# Editing a nanobody against Death-on-curing protein

Let's begin with the surface our nanobody covers on Death-on-curing protein from Alphaproteobacteria: a helix and strand near the C-terminus, plus neighbouring loops and part of another helix. It offers charged side chains, aromatic rings and exposed backbone.

Here is the target: MDEPAIQGRPYVNPPLQAVLDLHGELLAEHGGAPGIRDPGALEASLARPYQLIAYGDERLTIFDLGAAVCASVCRNHPFVDGNKRAAFVALGLVLGLNGFELDAAEREAADIILAFAAGTLTEEALRDWVANHAFDIG

And here is the starting nanobody: EVQLVESGGGVVQPGGSLRLSCAASGFTFSDYKMYWYRQAAGIERELIATITPRGRTRYVDSVKGRFTISRDNSENTMYLQMNSLRAEDTGLYYCARRNFSRDLDYYWGQGTLVTVSS

Here is the predicted structure of the unmutated complex.
Amino acid sequence: MDEPAIQGRPYVNPPLQAVLDLHGELLAEHGGAPGIRDPGALEASLARPYQLIAYGDERLTIFDLGAAVCASVCRNHPFVDGNKRAAFVALGLVLGLNGFELDAAEREAADIILAFAAGTLTEEALRDWVANHAFDIG
Amino acid sequence: EVQLVESGGGVVQPGGSLRLSCAASGFTFSDYKMYWYRQAAGIERELIATITPRGRTRYVDSVKGRFTISRDNSENTMYLQMNSLRAEDTGLYYCARRNFSRDLDYYWGQGTLVTVSS
């Protein structure tokens, strides 16, 4: 059964250092001030999947976890700069470490994250978009 | 209301071919990842192929190289071309779309029966 449910599957969370390294690369490429504004907020955002797994129901999916981390980084703004890009990176890491990749045009993905950050897209709609654009890489 | 209607099933000899269609209505078809599932008697439904809104495809190993999923977004239709059919391909074939109000649930068609027998 090809349902991306968490039950019966090992889950691999993004390591904190992987997010930091990729955020640094994004700043080098796109600009912005380095640094973490709120280290606790970053740790809490990355711990979100474990909270959901512990208390979630049987319908929880990898897509839910990816969207939740993305949303949490956007809301909590843990970095000085590059929080939307860091949210996208964190989403990609959740998917990639767990057998999926995002299949969307770069502009579309940026627009979706901007819409969420601006409050014009709900977290539910973000999760739906992730589910529709995740590709199973086996 | 979301509707999915499969067609194209039938009886075919081993080695034969069939093309299944899934007509979709009640939603913006081009926005959605779509699936083909099959179900043999007495077992759970098995995913066999997926296709993303942008046309990227994936197959389970048992059908890879023999089946081709495709979509025509202008006609709101998904297809499954099935070649080199074998007895183990016998079953009820469903097209599906995720039901996002319930993440582990799908909208299903009624299914189209494929029987591969000599």

Numbering runs sequentially along each chain, without an antibody scheme. Every structure and binding outcome here is a computed prediction, not a measurement. Each variant is built on, and compared with, the working design, our best so far.

## P53V

We start in the binder's CDR2, where Pro53 grazes target Asn132 and His133. With P53V, the variant ranks higher and becomes the working design. Valine touches that pair just as lightly, and binder Tyr106 leaves target Glu3, so the contacts don't explain the gain.

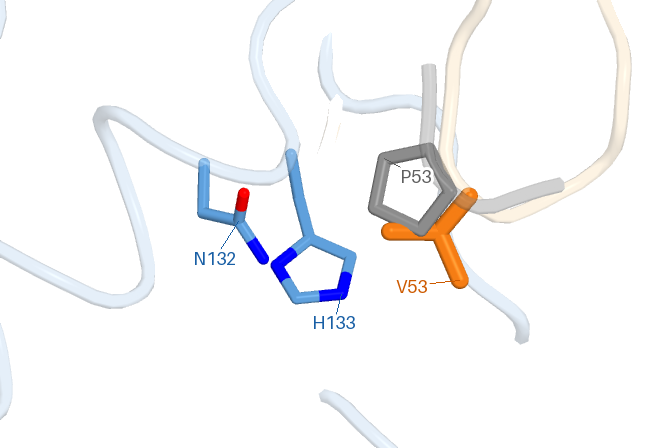
P53V beside target Asn132 and His133, with the old side chain gray, the new one orange and target residues blue. Here and below, any dashes link polar atoms that lie close in one sampled model; the text follows the consensus of the predictions, so the two can differ.

## R54N and D103Y

Both chains have an Asp103. The target's forms a salt bridge with binder Arg54, which also touches target Ala104; the binder's brushes target Arg59. This variant scores far below the working design. Asn54 hydrogen-bonds to target Asp103, and Tyr103 settles against target Arg59 and its neighbours. Losing the charge pair may outweigh those additions.

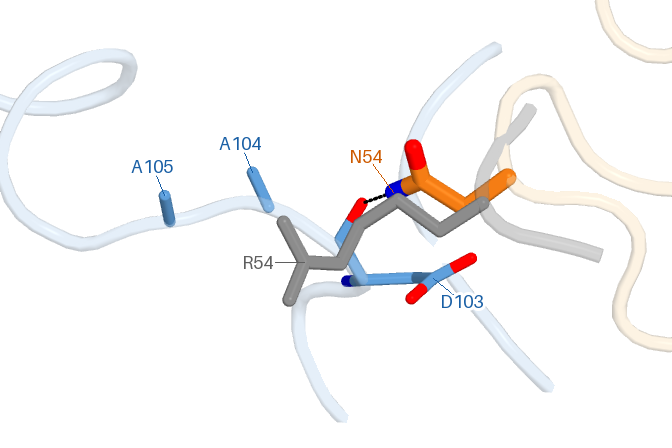
R54N with target Asp103, Ala104 and Ala105.

## D31L and T52I

Binder Asp31 makes a backbone hydrogen bond to target Asn132, while Thr52 hydrogen-bonds to target Asp103 and touches Phe135. Predicted affinity is far lower, and the variant cannot be placed reliably. Isoleucine lacks threonine's hydroxyl, a plausible cost, though either edit could be responsible.

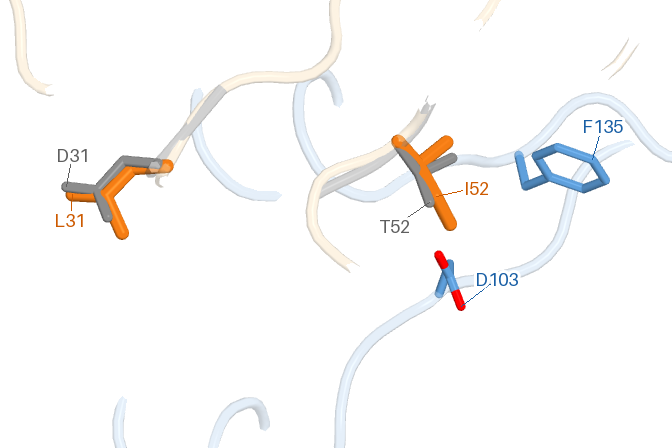
D31L and T52I overlaid on the earlier pose, near target Asp103 and Phe135.

## D31S and S101E

Here binder Asp31, bonded to target Asn132, changes alongside Ser101, which has no lasting partner. The pair ranks lower. Ser31 keeps the backbone bond and Glu101 stays unengaged, while binder Arg98 loses target Ala131 and Tyr106 gains target Glu3. The cause is unclear.

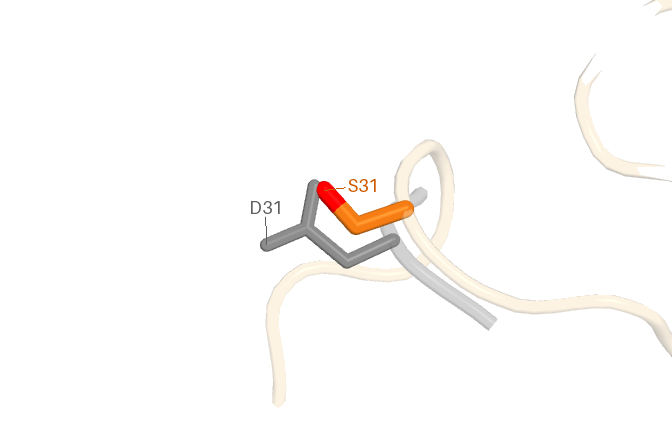
D31S, with no target residue near enough to draw.

## V53I and R54N

Binder Val53 skims target Asn132 and His133, and Arg54 pairs with target Asp103. The variant is predicted to bind worse. Ile53 rests against target His133 and Asn54 bonds to the backbone of target Asp103, but a neutral amide probably cannot replace the salt bridge.

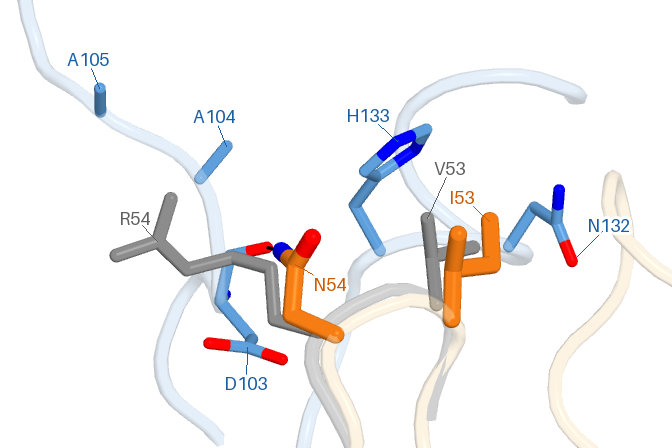
V53I and R54N near target Asp103, Asn132 and His133.

## R56H and S101Q

Binder Arg56 forms a salt bridge with target Glu101 and lies across Asp103 and Phe135; binder Ser101 remains free. These edits rank far lower, with no dependable binding geometry. Perhaps histidine's short, rigid ring fits poorly where a flexible chain lay, but its effect isn't isolated.

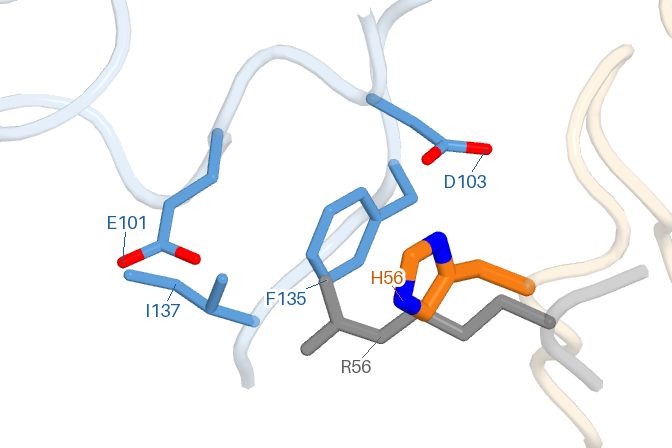
R56H among target Glu101, Asp103 and Phe135.

## K33Q and Y106F

In the binder's CDR1, Lys33 bonds to the backbone of target Ala131 and Ala134 and contacts Asn132. Binder Tyr106 grazes target Asp2. This variant scores above the working design, so both edits carry forward.

Gln33 keeps the Asn132 and Ala134 contacts, while Phe106 has no steady partner. Binder Asp103 now pairs with target Arg59, and binder Leu104 reaches target Phe63. Glutamine may help by bonding to backbone without burying a charge.

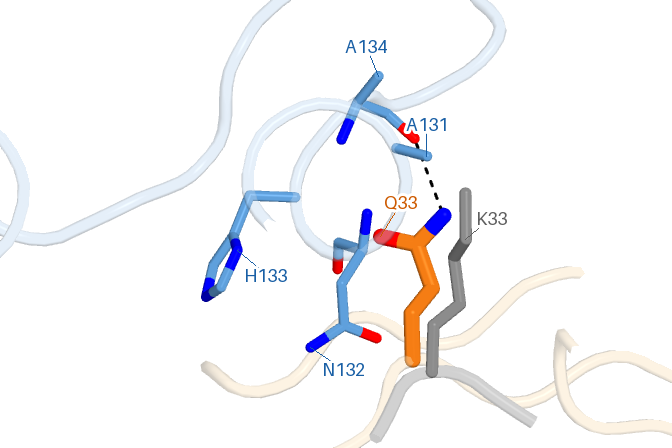
K33Q beside target Ala131 through Ala134.

## R58I and D103G

Binder Arg58 leans on target Phe135 and Ile137, and binder Asp103 holds that new salt bridge to target Arg59. Predicted affinity is higher, and we keep both edits. Ile58 still meets Phe135, Gly103 gives up the bridge, and binder Val53 gains target His133. A compact hydrophobic side chain may suit the aromatic ring, or glycine may relax CDR3.

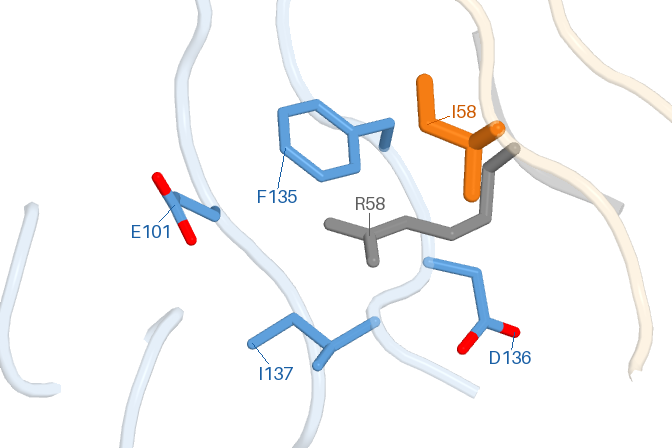
R58I with target Phe135, Asp136 and Ile137.

## Y32S and Y35I

Now take two binder tyrosines: Tyr32 brushes target Asn132, and Tyr35 brushes target Ala131 and Ala134. The variant is predicted to bind far worse, and its placement is uncertain. Such light contacts explain little; the rings may instead support the nanobody's own loops.

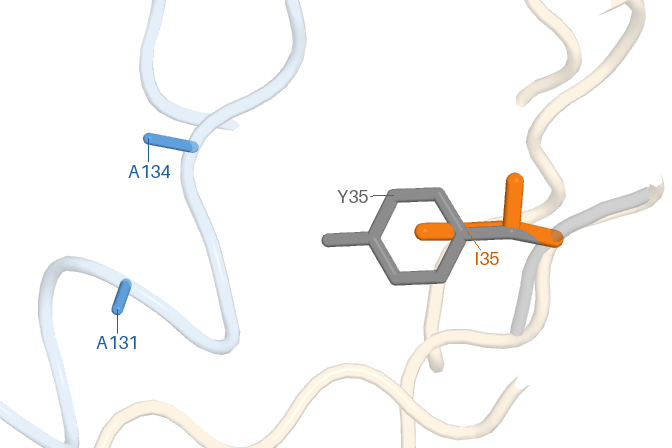
Y35I overlaid on the earlier pose, near target Ala131 and Ala134.

## Y35W and R54K

Binder Tyr35, at the edge of those alanines, changes together with Arg54, which bridges to target Asp103, bonds to the Ala104 backbone and touches Ala105. The result ranks far lower, without a trustworthy pose. Tryptophan could crowd its surroundings, and lysine offers fewer hydrogen-bond donors than arginine.

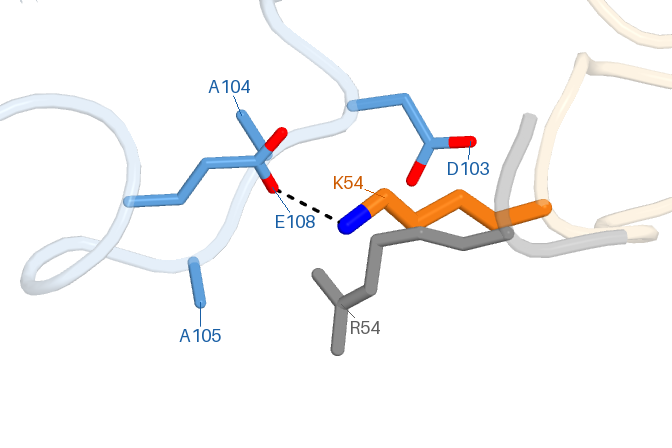
R54K with target Asp103, Ala104, Ala105 and Glu108.

## Q33A

Binder Gln33 lies against target Asn132 and bonds to the backbone of Ala134. Alanine here scores far below the working design. Only its backbone bond to Asn132 survives, although binder Arg98 gains target Phe63. Because this edit stands alone, it suggests that glutamine's side-chain contacts matter.

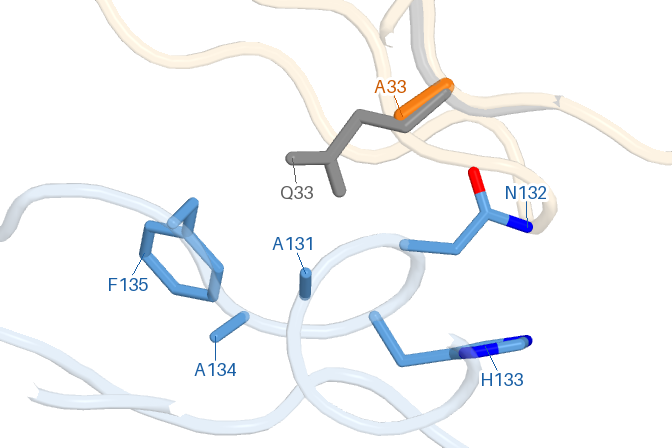
Q33A beside target Ala131 through Phe135.

## T52V and F100Y

Binder Thr52 hydrogen-bonds to target Asp103, and binder Phe100 covers Asp128 and Asn132 on the target helix. Predicted affinity is much lower, and no convincing arrangement emerges. One edit removes a hydroxyl and the other adds one; either could leave a polar group unsatisfied.

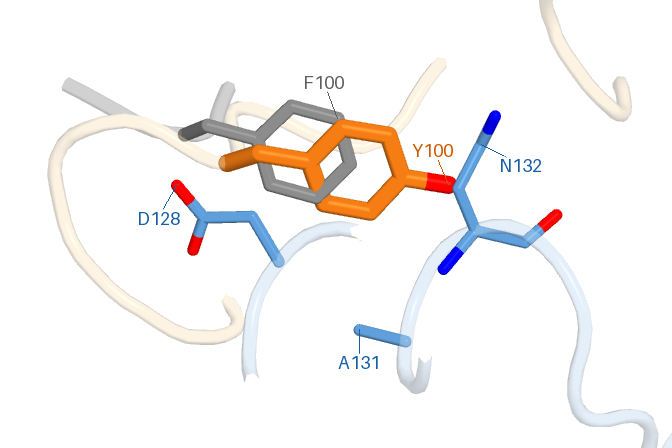
F100Y overlaid on the earlier pose, near target Asp128, Ala131 and Asn132.

## Y32F and R54K

We return to binder Tyr32, grazing target Asn132, and binder Arg54, engaging target Asp103 through Ala105. This combination ranks lower. Phe32 keeps its light touch, but Lys54 merely rests on Asp103, without the salt bridge or backbone bond. Positive charge alone appears insufficient, though Y32F may contribute.

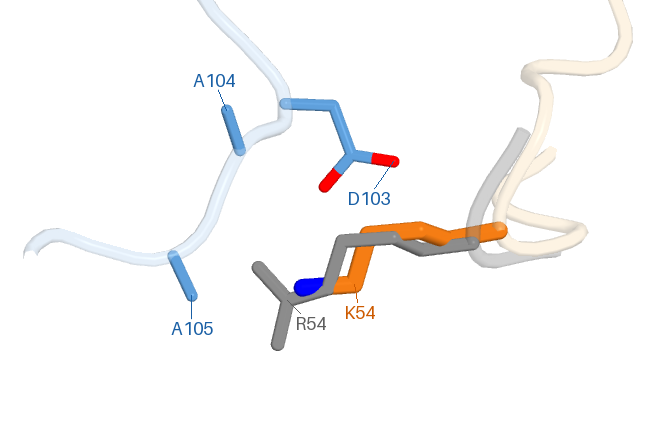
R54K beside target Asp103 through Ala105.

## R56L and R102D

Binder Arg56 spans target Glu101, Asp103 and Phe135, while binder Arg102 has no consistent contact. The variant is predicted to bind better and becomes the working design.

Leu56 loses the Glu101 salt bridge but still covers Asp103 and Phe135. Asp102 gains a salt bridge and a backbone hydrogen bond with target Arg59, which binder Asp105 now pairs with too. The charge reversal plausibly suits that arginine, though we cannot divide the credit.

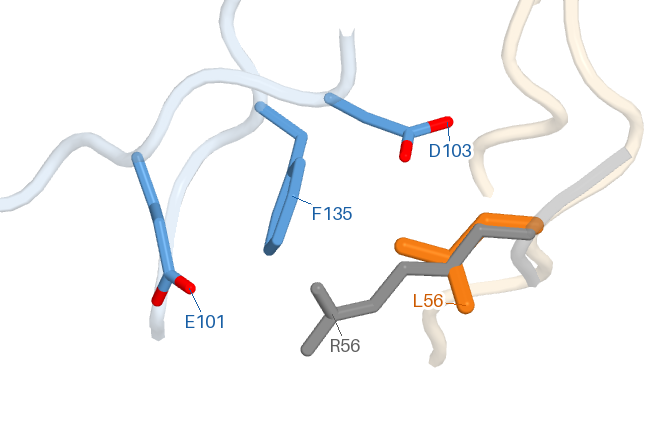
R56L with target Glu101, Asp103 and Phe135.

## F100Q

The ring of binder Phe100 sits over target Asp128 and Asn132. With glutamine there, the variant ranks far lower and has no reliable placement. A flexible amide probably cannot supply the broad, flat face that meets this helix.

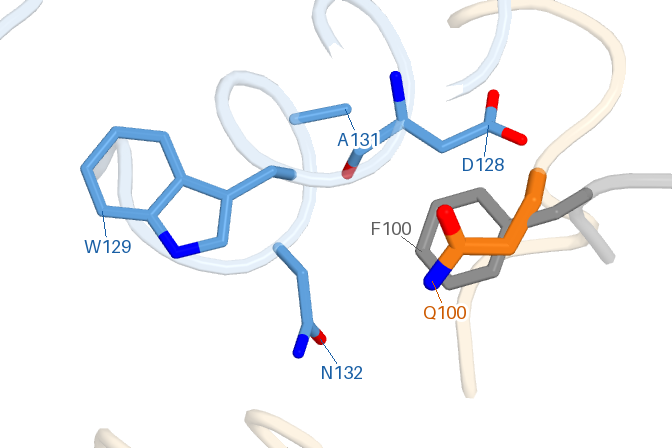
F100Q near target Asp128, Trp129, Ala131 and Asn132.

## Y35G and F100Y

Binder Tyr35 skims target Ala131 and Ala134, while binder Phe100 lies on the helix. Together these edits score far below the working design, leaving the pose unresolved. Glycine may open a cavity, or the added hydroxyl may fit badly.

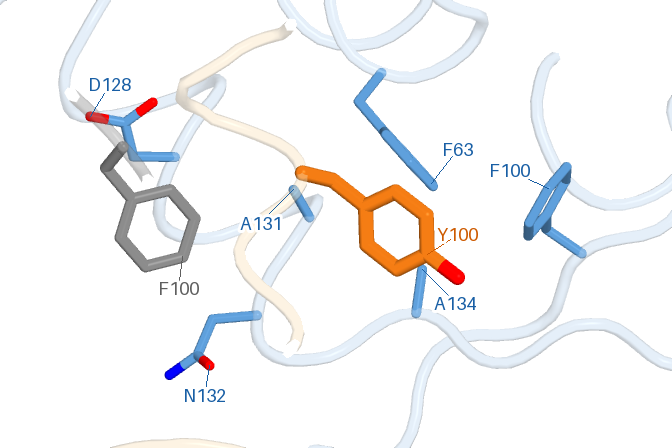
F100Y overlaid on the earlier pose, near target Phe63, Asp128 and Asn132.

## Q33N and G103D

Binder Gln33 engages target Asn132 and Ala134, and binder Gly103 just reaches target Arg59. Predicted affinity is far lower, with no credible complex. Asparagine may be too short to reach the target backbone, although restoring aspartate could also constrain CDR3.

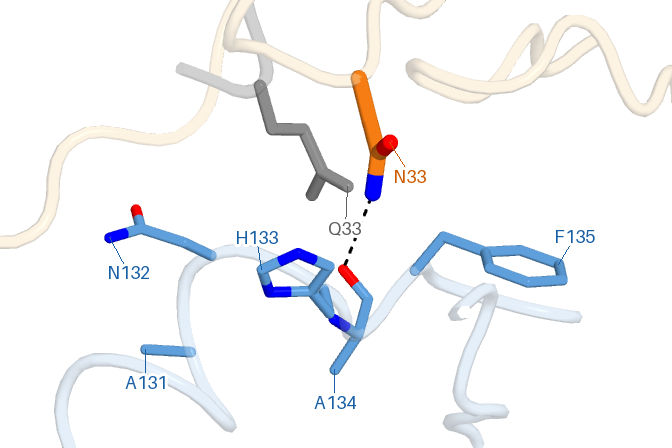
Q33N beside target Ala131 through Phe135.

## What this target wants from a binder

The best design overall carries K33Q, P53V, R56L, R58I, R102D, D103G and Y106F. It ranks far higher than the start, with a confidently predicted interface.

Its sequence is: EVQLVESGGGVVQPGGSLRLSCAASGFTFSDYQMYWYRQAAGIERELIATITVRGLTIYVDSVKGRFTISRDNSENTMYLQMNSLRAEDTGLYYCARRNFSDGLDFYWGQGTLVTVSS

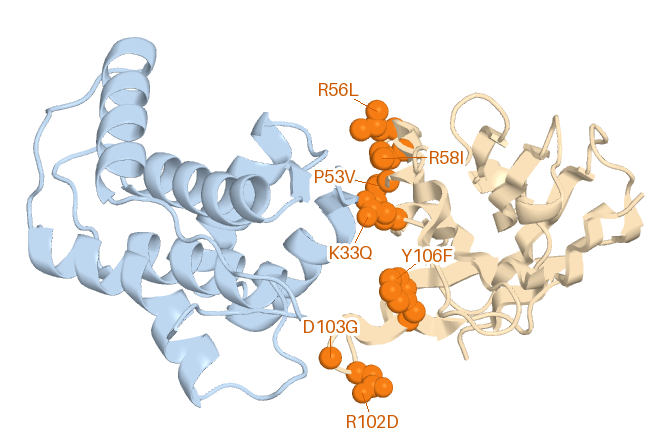
The final complex, with the target pale blue, the binder pale orange and changed side chains as orange spheres.

So what do the predictions favor? Along the target's C-terminal helix and strand, they favor binder Gln33 reaching the backbone and Phe100 lying on the helix, both supported by single edits. Binder Arg98 and Leu104, never edited, cover target Phe63 and Ala131.

Around target Asp103, they favor the hydroxyl of binder Thr52 and the guanidinium of Arg54. Against target Phe135, they favor aliphatic side chains at binder positions 56 and 58, and facing target Arg59, aspartates at 102 and 105. These lessons rest on contacts and paired edits, so hold them more loosely.

Finally, the predictions argue against shortening binder Gln33 or replacing Thr52, Arg54 or Phe100, even with close chemical relatives. They also favor leaving Tyr35 alone: it makes little contact, yet every variant that changes it ranks far lower.